Editing a minibinder against the PpiC domain of SurA

The target is the PpiC domain of the chaperone SurA from Methylococcus capsulatus.

Target sequence: DREYRLGHILIATPREASPDEVKKARERADRVVKELKAGLDFKDASIRYSDDPQALEGGDLGWRKLSEIPSHIAEVVGGMKDGEVSDPIRSPGGYHIVKMLA

The starting binder has 64 residues, forming two helices and a short tail: MKLTDEEKFYKARDEVIEILAEYRKEYAKAKSKKDKKKIIKKFKEKEAKPKKIVNALASKFGEF

Predicted complex (target, then binder):
Amino acid sequence: DREYRLGHILIATPREASPDEVKKARERADRVVKELKAGLDFKDASIRYSDDPQALEGGDLGWRKLSEIPSHIAEVVGGMKDGEVSDPIRSPGGYHIVKMLA
Amino acid sequence: MKLTDEEKFYKARDEVIEILAEYRKEYAKAKSKKDKKKIIKKFKEKEAKPKKIVNALASKFGEF
């Protein structure tokens, strides 16, 4: 198994999110991705925006094997280049933004 | 009353989200980098307990 080091940002939706709440969360996630691609540091974006438990540590998940990554995120990660930031990835918990750190 | 792993996960997740929402309000009001660092440290301590639960259980529910 290859190992990946990922940065992670979560834009959370409520567990029982309405379609409008999902749409608003996607719009927020899209803005964060736009800021990241325009040069905002991923750690700073995590500190500002992320709902993830690692948010205040800059979103660094450490090294993960592909098998340790949720499958819908793993599908995206497997195609990413070093330094690349994903588009928002939907899960029941919200929208995930990942960065390939190594 | 005993909670299932799913109930533990979502309860802890909601706690972290609420703590981070409060954090963002204080962070937005802070005027200096030193104050922002103090706020980050304060809220790292506040989230520590529910954060451990989320990290232990998230993979079971397709999350980080």
């Amino acid at each position: 198994d290859r190992e990946y080091r990922l940065g992670h940002i979560l834009i959370a939706t409520p567990r029982e999110a309405s379609p409008d709440e999902v749409k608003k969360a996607r719009e927020r996630a899209d803005r964060v991705v736009k800021e990241l691609k325009a040069g905002l540091d991923f750690k700073d974006a995590s500190i500002r925006y992320s709902d993830d438990p690692q948010a205040l540590e800059g979103g660094d998940l450490g090294w993960r094997k592909l098998s340790e990554i949720p499958s819908h995120i793993a599908e995206v990660v497997g195609g990413m280049k070093d330094g690349e930031v994903s588009d928002p990835i939907r899960s029941p918990g919200g929208y995930h933004i990942v960065k390939m750190l190594a | 009353m005993k909670l299932t792993d799913e109930e533990k996960f979502y309860k802890a997740r909601d706690e972290v989200i609420e703590i981070l929402a409060e954090y963002r309000k204080e962070y937005a009001k802070a005027k200096s980098k030193k104050d922002k660092k103090k706020i980050i440290k304060k809220f790292k301590e506040k989230e520590a307990k529910p954060k451990k639960i989320v990290n232990a259980l998230a993979s079971k529910f397709g999350e980080f």

The site includes a target stretch from Ile47 to Glu57, which mixes acidic and nonpolar side chains, and a patch around Ala12, Thr13 and Arg15. The binder's tail lies by the target's His8, Leu61, Pro70, Ile73, Ser91, Gly93 and His96. All structures and outcomes here come from computation, not from experiment. Each trial is compared with the parent sequence, the best design up to that point.

Trial 1 is G62Y+E63L, a variant predicted to bind less avidly than the parent sequence. In the binder's tail, Glu63 hydrogen-bonds to the target's Ser91, His96 and Gly93 backbone, whereas Leu63 only rests against target Pro70. Tyr62 reaches target Leu10 and Pro53, which glycine does not. The added nonpolar contact may not repay the lost hydrogen bonds, though the edits are not separated here.

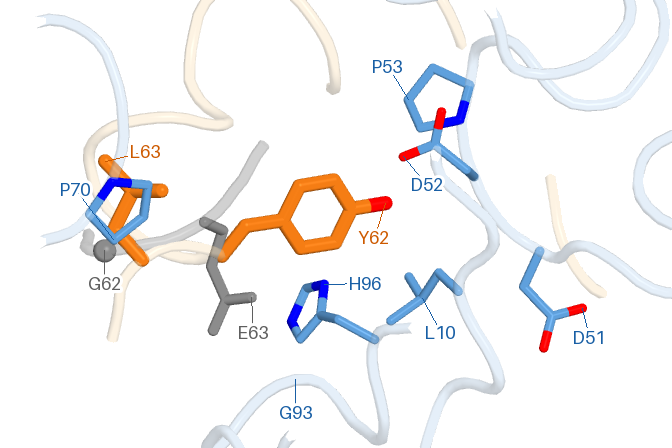
G62Y+E63L near target Leu10, Pro53, Pro70 and His96, with old side chains gray, new ones orange and target residues blue. The close-ups each come from a single predicted structure, whose polar contacts are dashed; the discussion ignores those that don't recur across predictions.

Trial 2 is M1Q, best thought of as neutral for predicted binding. Neither methionine nor glutamine at the binder's N-terminus makes lasting contact with the target. The parent sequence stays.

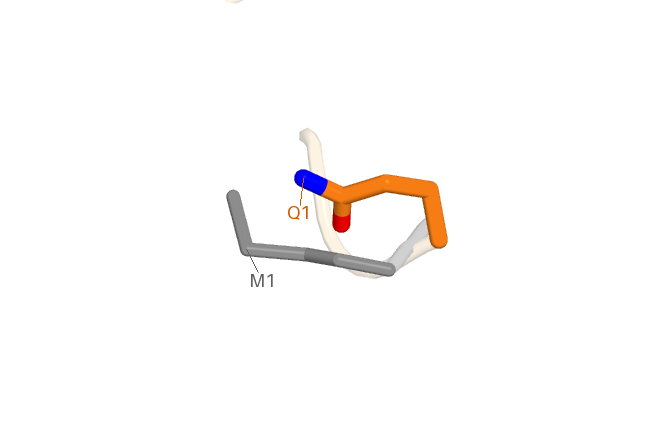
M1Q, with no target residue near enough to be drawn.

Trial 3 is L20Y+K44R, and due to this pair the modelled interaction is undermined. On the binder's first helix, Tyr20 keeps leucine's contacts with target Asp51 and Leu56, adds Ala55 and hydrogen-bonds to the Asp52 backbone. On the second, Arg44 stays against target Leu56, bonds to its backbone and forms a salt bridge with Glu57. The interface looks richer, so the contacts do not explain the result.

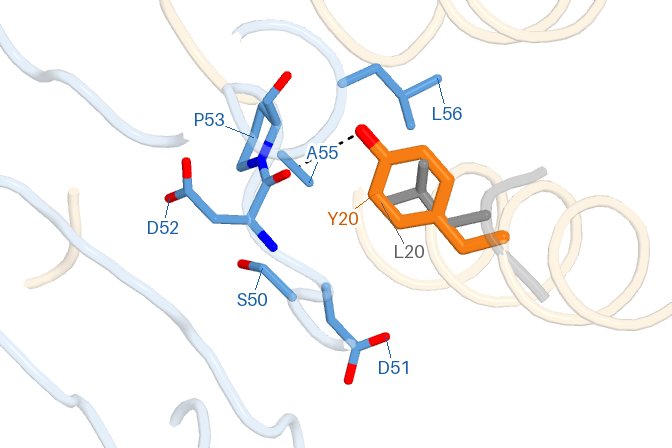
L20Y among target Asp51, Asp52, Ala55 and Leu56.

Trial 4 is R24Y+I40V, given which the model would expect diminished binding. The binder's Arg24, on the first helix, forms a salt bridge with target Asp51 and a hydrogen bond to the Ser50 backbone. Tyr24 keeps the hydrogen bond and leans on target Arg48 and Tyr49, but has no charge to offer Asp51, a plausible cost. Binder residue 40 is marginal to the interface as either isoleucine or valine.

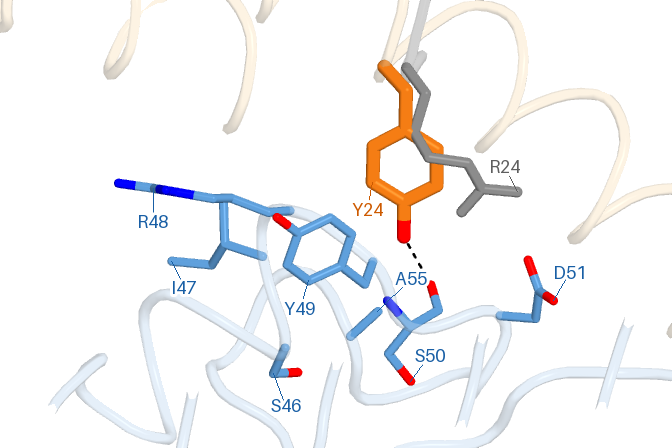
R24Y beside target Arg48, Tyr49, Ser50 and Asp51.

Trial 5 is L20I+Y23L, annotated as affinity-neutral in prediction. Binder Ile20 only grazes the target where leucine sits against Asp51 and Leu56. Leu23, also on the first helix, keeps tyrosine's contact with target Leu56 but lets go of Ile47. Meanwhile binder Arg24 gains hydrogen bonds to the target backbone at Ile47 and Arg48, which may compensate. Neither edit is kept.

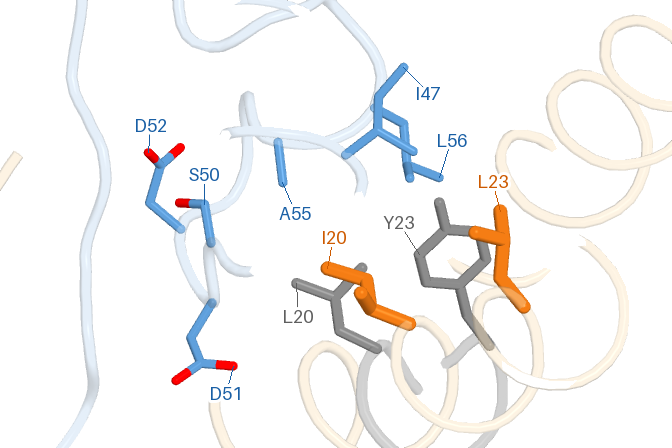
L20I+Y23L facing target Ile47, Asp51 and Leu56.

Trial 6 is R24N, and this variant is expected to bind less avidly than the parent sequence. Short, neutral Asn24 merely brushes target Ile47 and Arg48, losing both the Asp51 salt bridge and the Ser50 hydrogen bond. With the tyrosine result, this suggests that the position needs arginine's reach and positive charge.

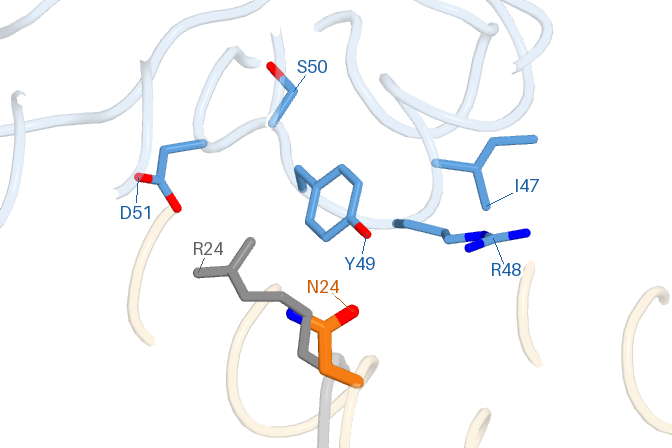
R24N near target Ile47, Arg48, Ser50 and Asp51.

Trial 7 is F9Y+F64I, which can be read as an upgrade to predicted binding. Binder residue 9, on the first helix, has no stable target contact in either form. At the tail's tip, Ile64 keeps phenylalanine's contacts with target His8, Leu61, Pro70 and Ile73, and drops Ile69. A compact branched side chain may suit this largely nonpolar patch, but the contacts show no gain and neither edit can be credited alone. Both enter the parent sequence.

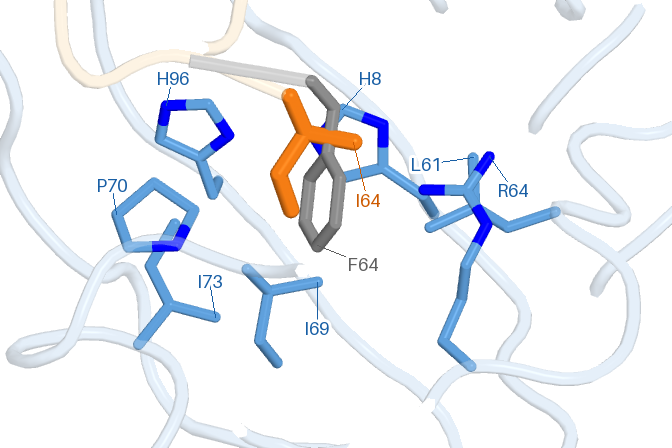
F64I among target His8, Leu61, Ile69, Pro70 and Ile73.

Trial 8 is L20I alone, due to which the computed interaction is undermined. Binder Ile20 still meets target Asp51 but no longer Leu56, and binder Ile64 slips off target Pro70. Isoleucine branches closer to the backbone than leucine and may fit this spot less well. The neutral result in trial 5 comes with a second edit and an earlier parent sequence, either of which could mask that cost.

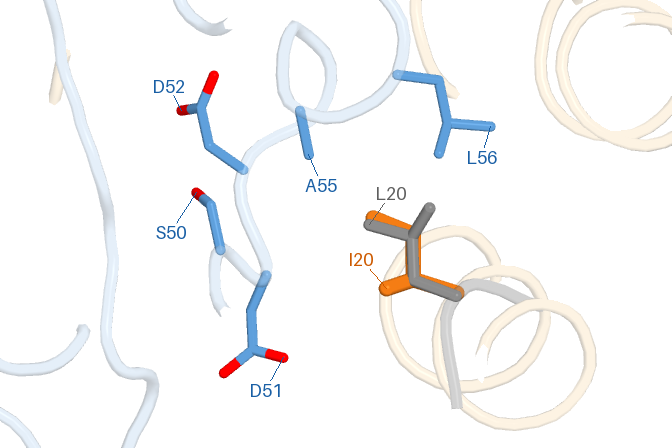
L20I beside target Asp51, Ala55 and Leu56.

Trial 9 is V54A, and given this edit the model would expect diminished binding. Val54, on the binder's second helix, lies against the ring of target Pro53, which alanine hardly reaches. Binder Arg13 also loses its close fit against target Gly93. The exposed proline seems to need a nonpolar partner larger than a methyl group.

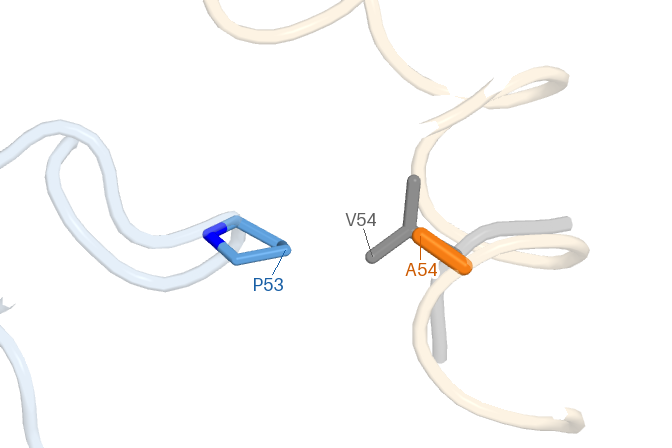
V54A next to target Pro53.

Trial 10 is Y10K+Y27F, with a predicted annotation of affinity-reducing. Both sit on the binder's first helix. Tyr10 lies along target Arg15, while Lys10, of like charge to the arginine, scarcely meets it. The salt bridge to Arg15 passes from binder Glu6 to Asp14, and binder Arg13 loses its hydrogen bond to the target's Thr13 backbone. Phe27 keeps tyrosine's contact with target Ile47, so position 10 is the likelier cause, although it is not isolated.

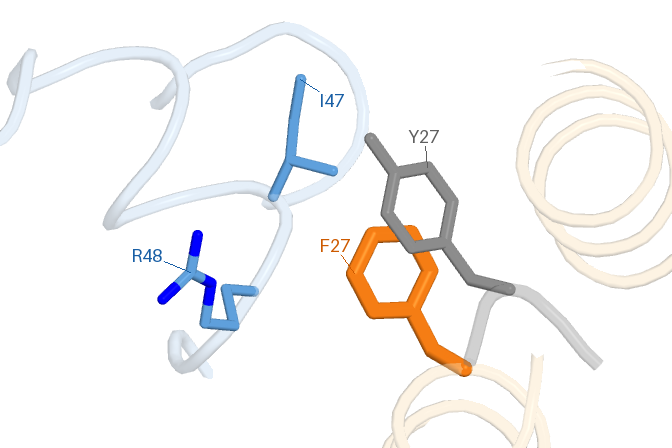
Y27F beside target Ile47 and Arg48.

Trial 11 is E6P+K51V, predicted to bind less avidly than the parent sequence. Binder Glu6 pairs with target Arg15, and binder Lys51, on the second helix, with target Glu57. Both salt bridges vanish, although Val51 still touches target Pro53. Binder Glu63 also loses its bond to target His96. The missing charge pairs probably matter, but their shares are unknown.

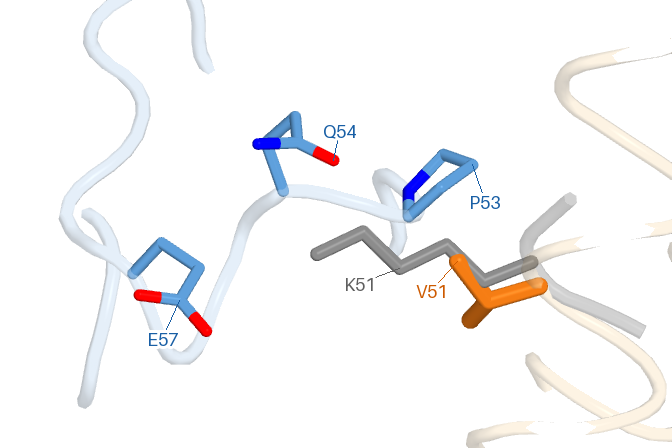
K51V near target Pro53, Gln54 and Glu57.

Trial 12 is E63A, a downgrade to predicted binding. Binder Ala63 cannot make glutamate's hydrogen bonds to target Ser91, His96 and the Gly93 backbone, and is left skimming Pro70. Binder Asn55 also loses its bond to target Gln54. This single edit supports the reading of trial 1 that the carboxylate anchors the tail.

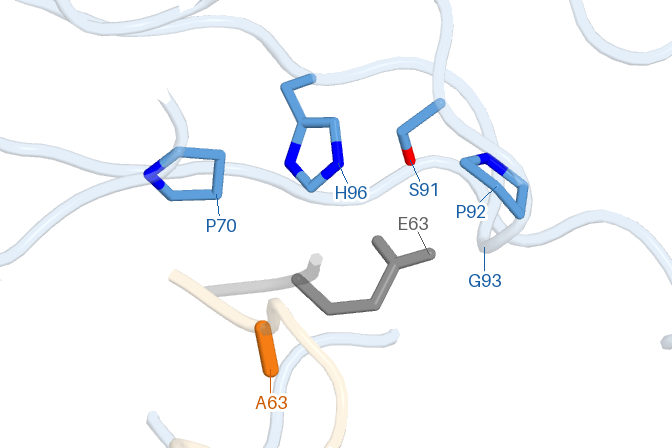
E63A near target Pro70, Ser91, Gly93 and His96.

Trial 13 is F43Y+E47F, and due to these edits the modelled interaction is reinforced. Both lie on the binder's second helix. Residue 43 stays at the fringe of target Leu56, while Phe47 settles against that leucine, which glutamate only grazes. Replacing a charge with a ring beside an exposed nonpolar side chain is a plausible source of the gain, though it is not tested alone. Both edits join the parent sequence.

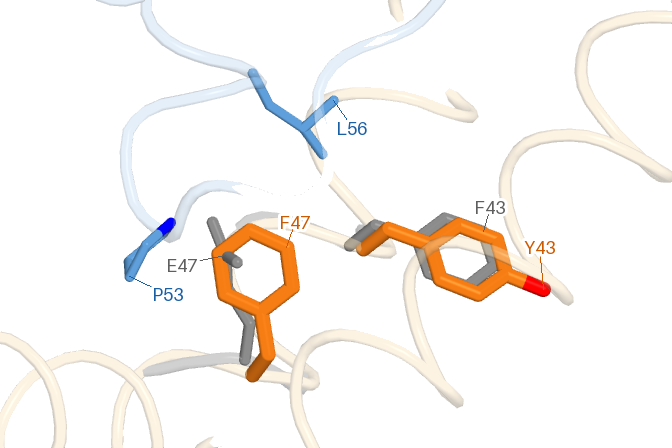
F43Y+E47F by target Pro53 and Leu56.

Trial 14 is Y23F, given which the model would expect improved binding. Binder Phe23 keeps the ring against target Ile47 and Leu56 and gives up the hydroxyl's hydrogen bond to the Ile47 backbone. That bond may be worth less than the cost of taking the hydroxyl out of water, which also fits the tolerance of leucine in trial 5. The edit is carried forward.

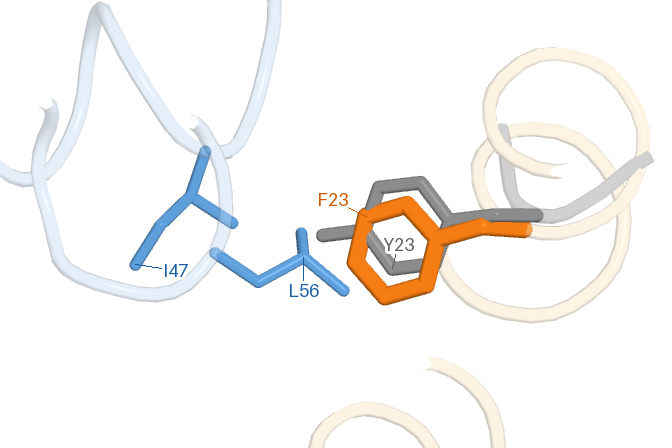
Y23F against target Ile47 and Leu56.

Trial 15 is Y10D+G62F, annotated as strongly affinity-reducing in prediction. Binder Asp10 stays against target Arg15 and adds a salt bridge, and Phe62 gains contact with target Pro70 and His96. However, binder Glu63 loses its hydrogen bonds to target Ser91, Gly93 and His96. A ring in place of the flexible glycine may displace the tail's anchor, though a cost from losing Tyr10 cannot be excluded.

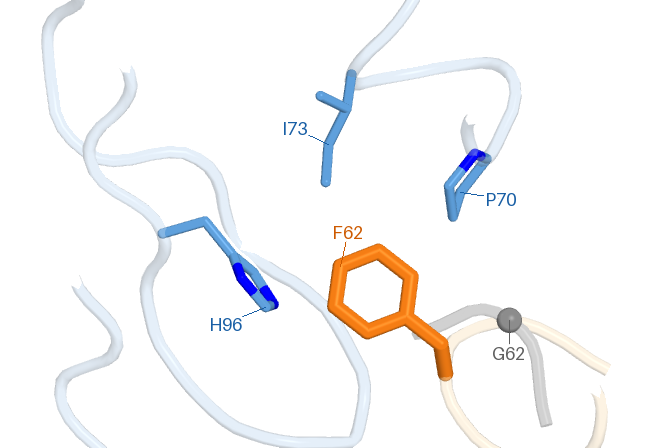
G62F near target Pro70, Ile73 and His96.

Trial 16 is Y10I+I17P, expected to bind far less avidly than the parent sequence. Binder Ile10 makes only glancing contact with target Arg15, and Pro17 abandons isoleucine's contact with target Ala12. Binder Arg13 loses its hydrogen bonds to the target's Thr13 and Gly93 backbone, pairing with Asp52 instead. Proline lacks the amide hydrogen that a helix needs, so it may distort this whole stretch of the first helix.

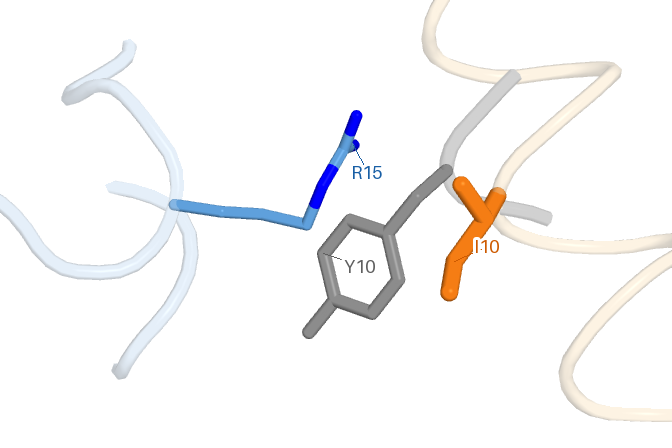
Y10I next to target Arg15.

Trial 17 is R13E+Y27F, best read as a downgrade to predicted binding. Binder Glu13 forms a salt bridge with target Arg15, but cannot donate the hydrogen bonds that arginine gives to the Thr13 and Gly93 backbone. Binder Glu6 loses its own bridge to Arg15, and binder Ile17 leaves target Ala12. Phe27 again holds target Ile47, which points toward position 13, although Y27F is never tried alone.

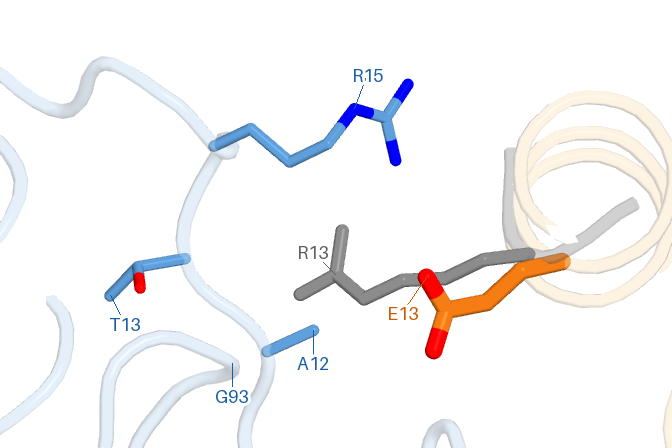
R13E among target Ala12, Thr13, Arg15 and Gly93.

Trial 18 is Y10W+F23V, due to which the computed interaction is undermined. Binder Trp10 keeps target Arg15 and extends to Gly93. The smaller Val23 retains target Leu56 but loses Ile47, and binder Ile17 parts from target Ala12. Reduced nonpolar coverage is a possible cause, but leucine at 23 also loses Ile47 in a neutral trial, so the contacts leave the question open.

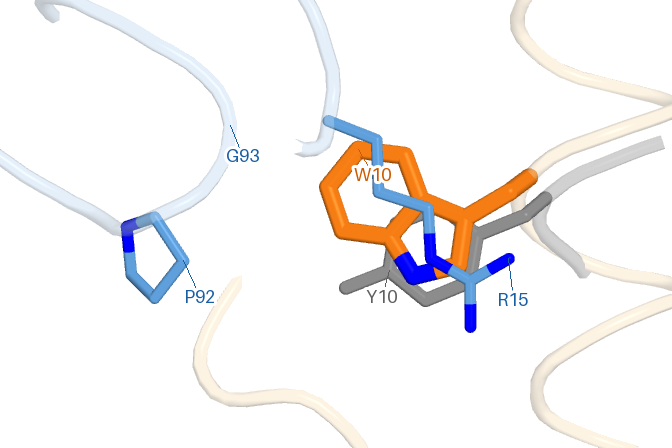
Y10W by target Arg15, Pro92 and Gly93.

Trial 19 is R24W+K44E, and given this pair the model would expect diminished binding. Binder Trp24 spreads over target Arg48, Tyr49 and Ser50 and bonds to the Ile47 and Arg48 backbone, yet it forfeits the Asp51 salt bridge, as do tyrosine and asparagine. Binder Glu44 still touches target Leu56 but brings a negative charge close to Glu57. Both edits plausibly worsen the charge match with this acidic stretch.

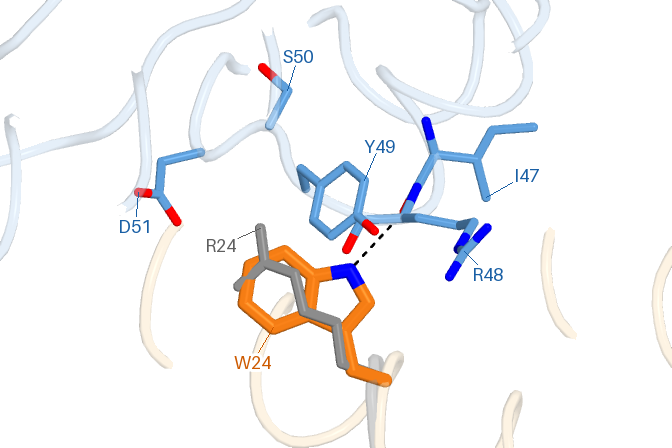
R24W beside target Ile47, Arg48, Tyr49, Ser50 and Asp51.

The best design overall comes from trial 14 and carries F9Y+Y23F+F43Y+E47F+F64I. It is predicted to bind far better than the starting binder, and its interface is modelled with confidence.

Final sequence: MKLTDEEKYYKARDEVIEILAEFRKEYAKAKSKKDKKKIIKKYKEKFAKPKKIVNALASKFGEI

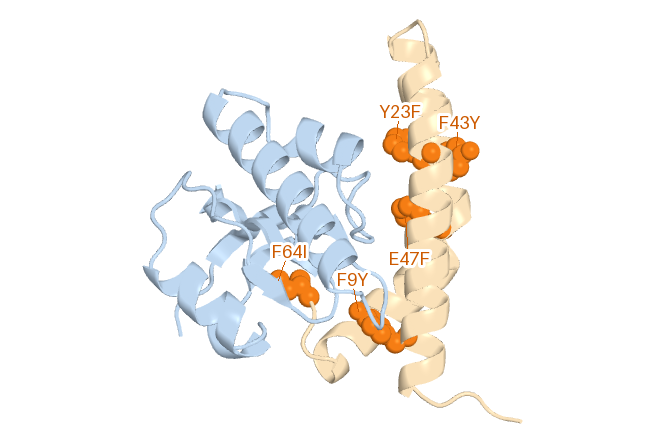
The whole final complex, with the target pale blue, the binder pale orange and the side chains that differ from the start as orange spheres.

The predictions favor nonpolar coverage of the target's Ile47, Pro53 and Leu56. On the binder, that means leucine at 20, phenylalanine rather than tyrosine at 23, valine rather than alanine at 54 and probably phenylalanine at 47. Isoleucine at binder position 64 suits the patch around target Leu61 and Ile73, though its benefit is seen only together with F9Y.

They also favor keeping specific polar partners, most clearly binder Arg24 for target Asp51 and binder Glu63 for target Ser91, Gly93 and His96. Paired edits lend weaker support to binder Arg13 for the target's Thr13 and Gly93 backbone, binder Glu6 and Tyr10 for target Arg15, and binder Lys51 for target Glu57. The changes to avoid appear to be rings in place of binder Gly62, proline within the first helix and negative charge near target Glu57. Larger side chains that add contacts at the expense of a salt bridge or the tail's hydrogen bonds are not predicted to pay off.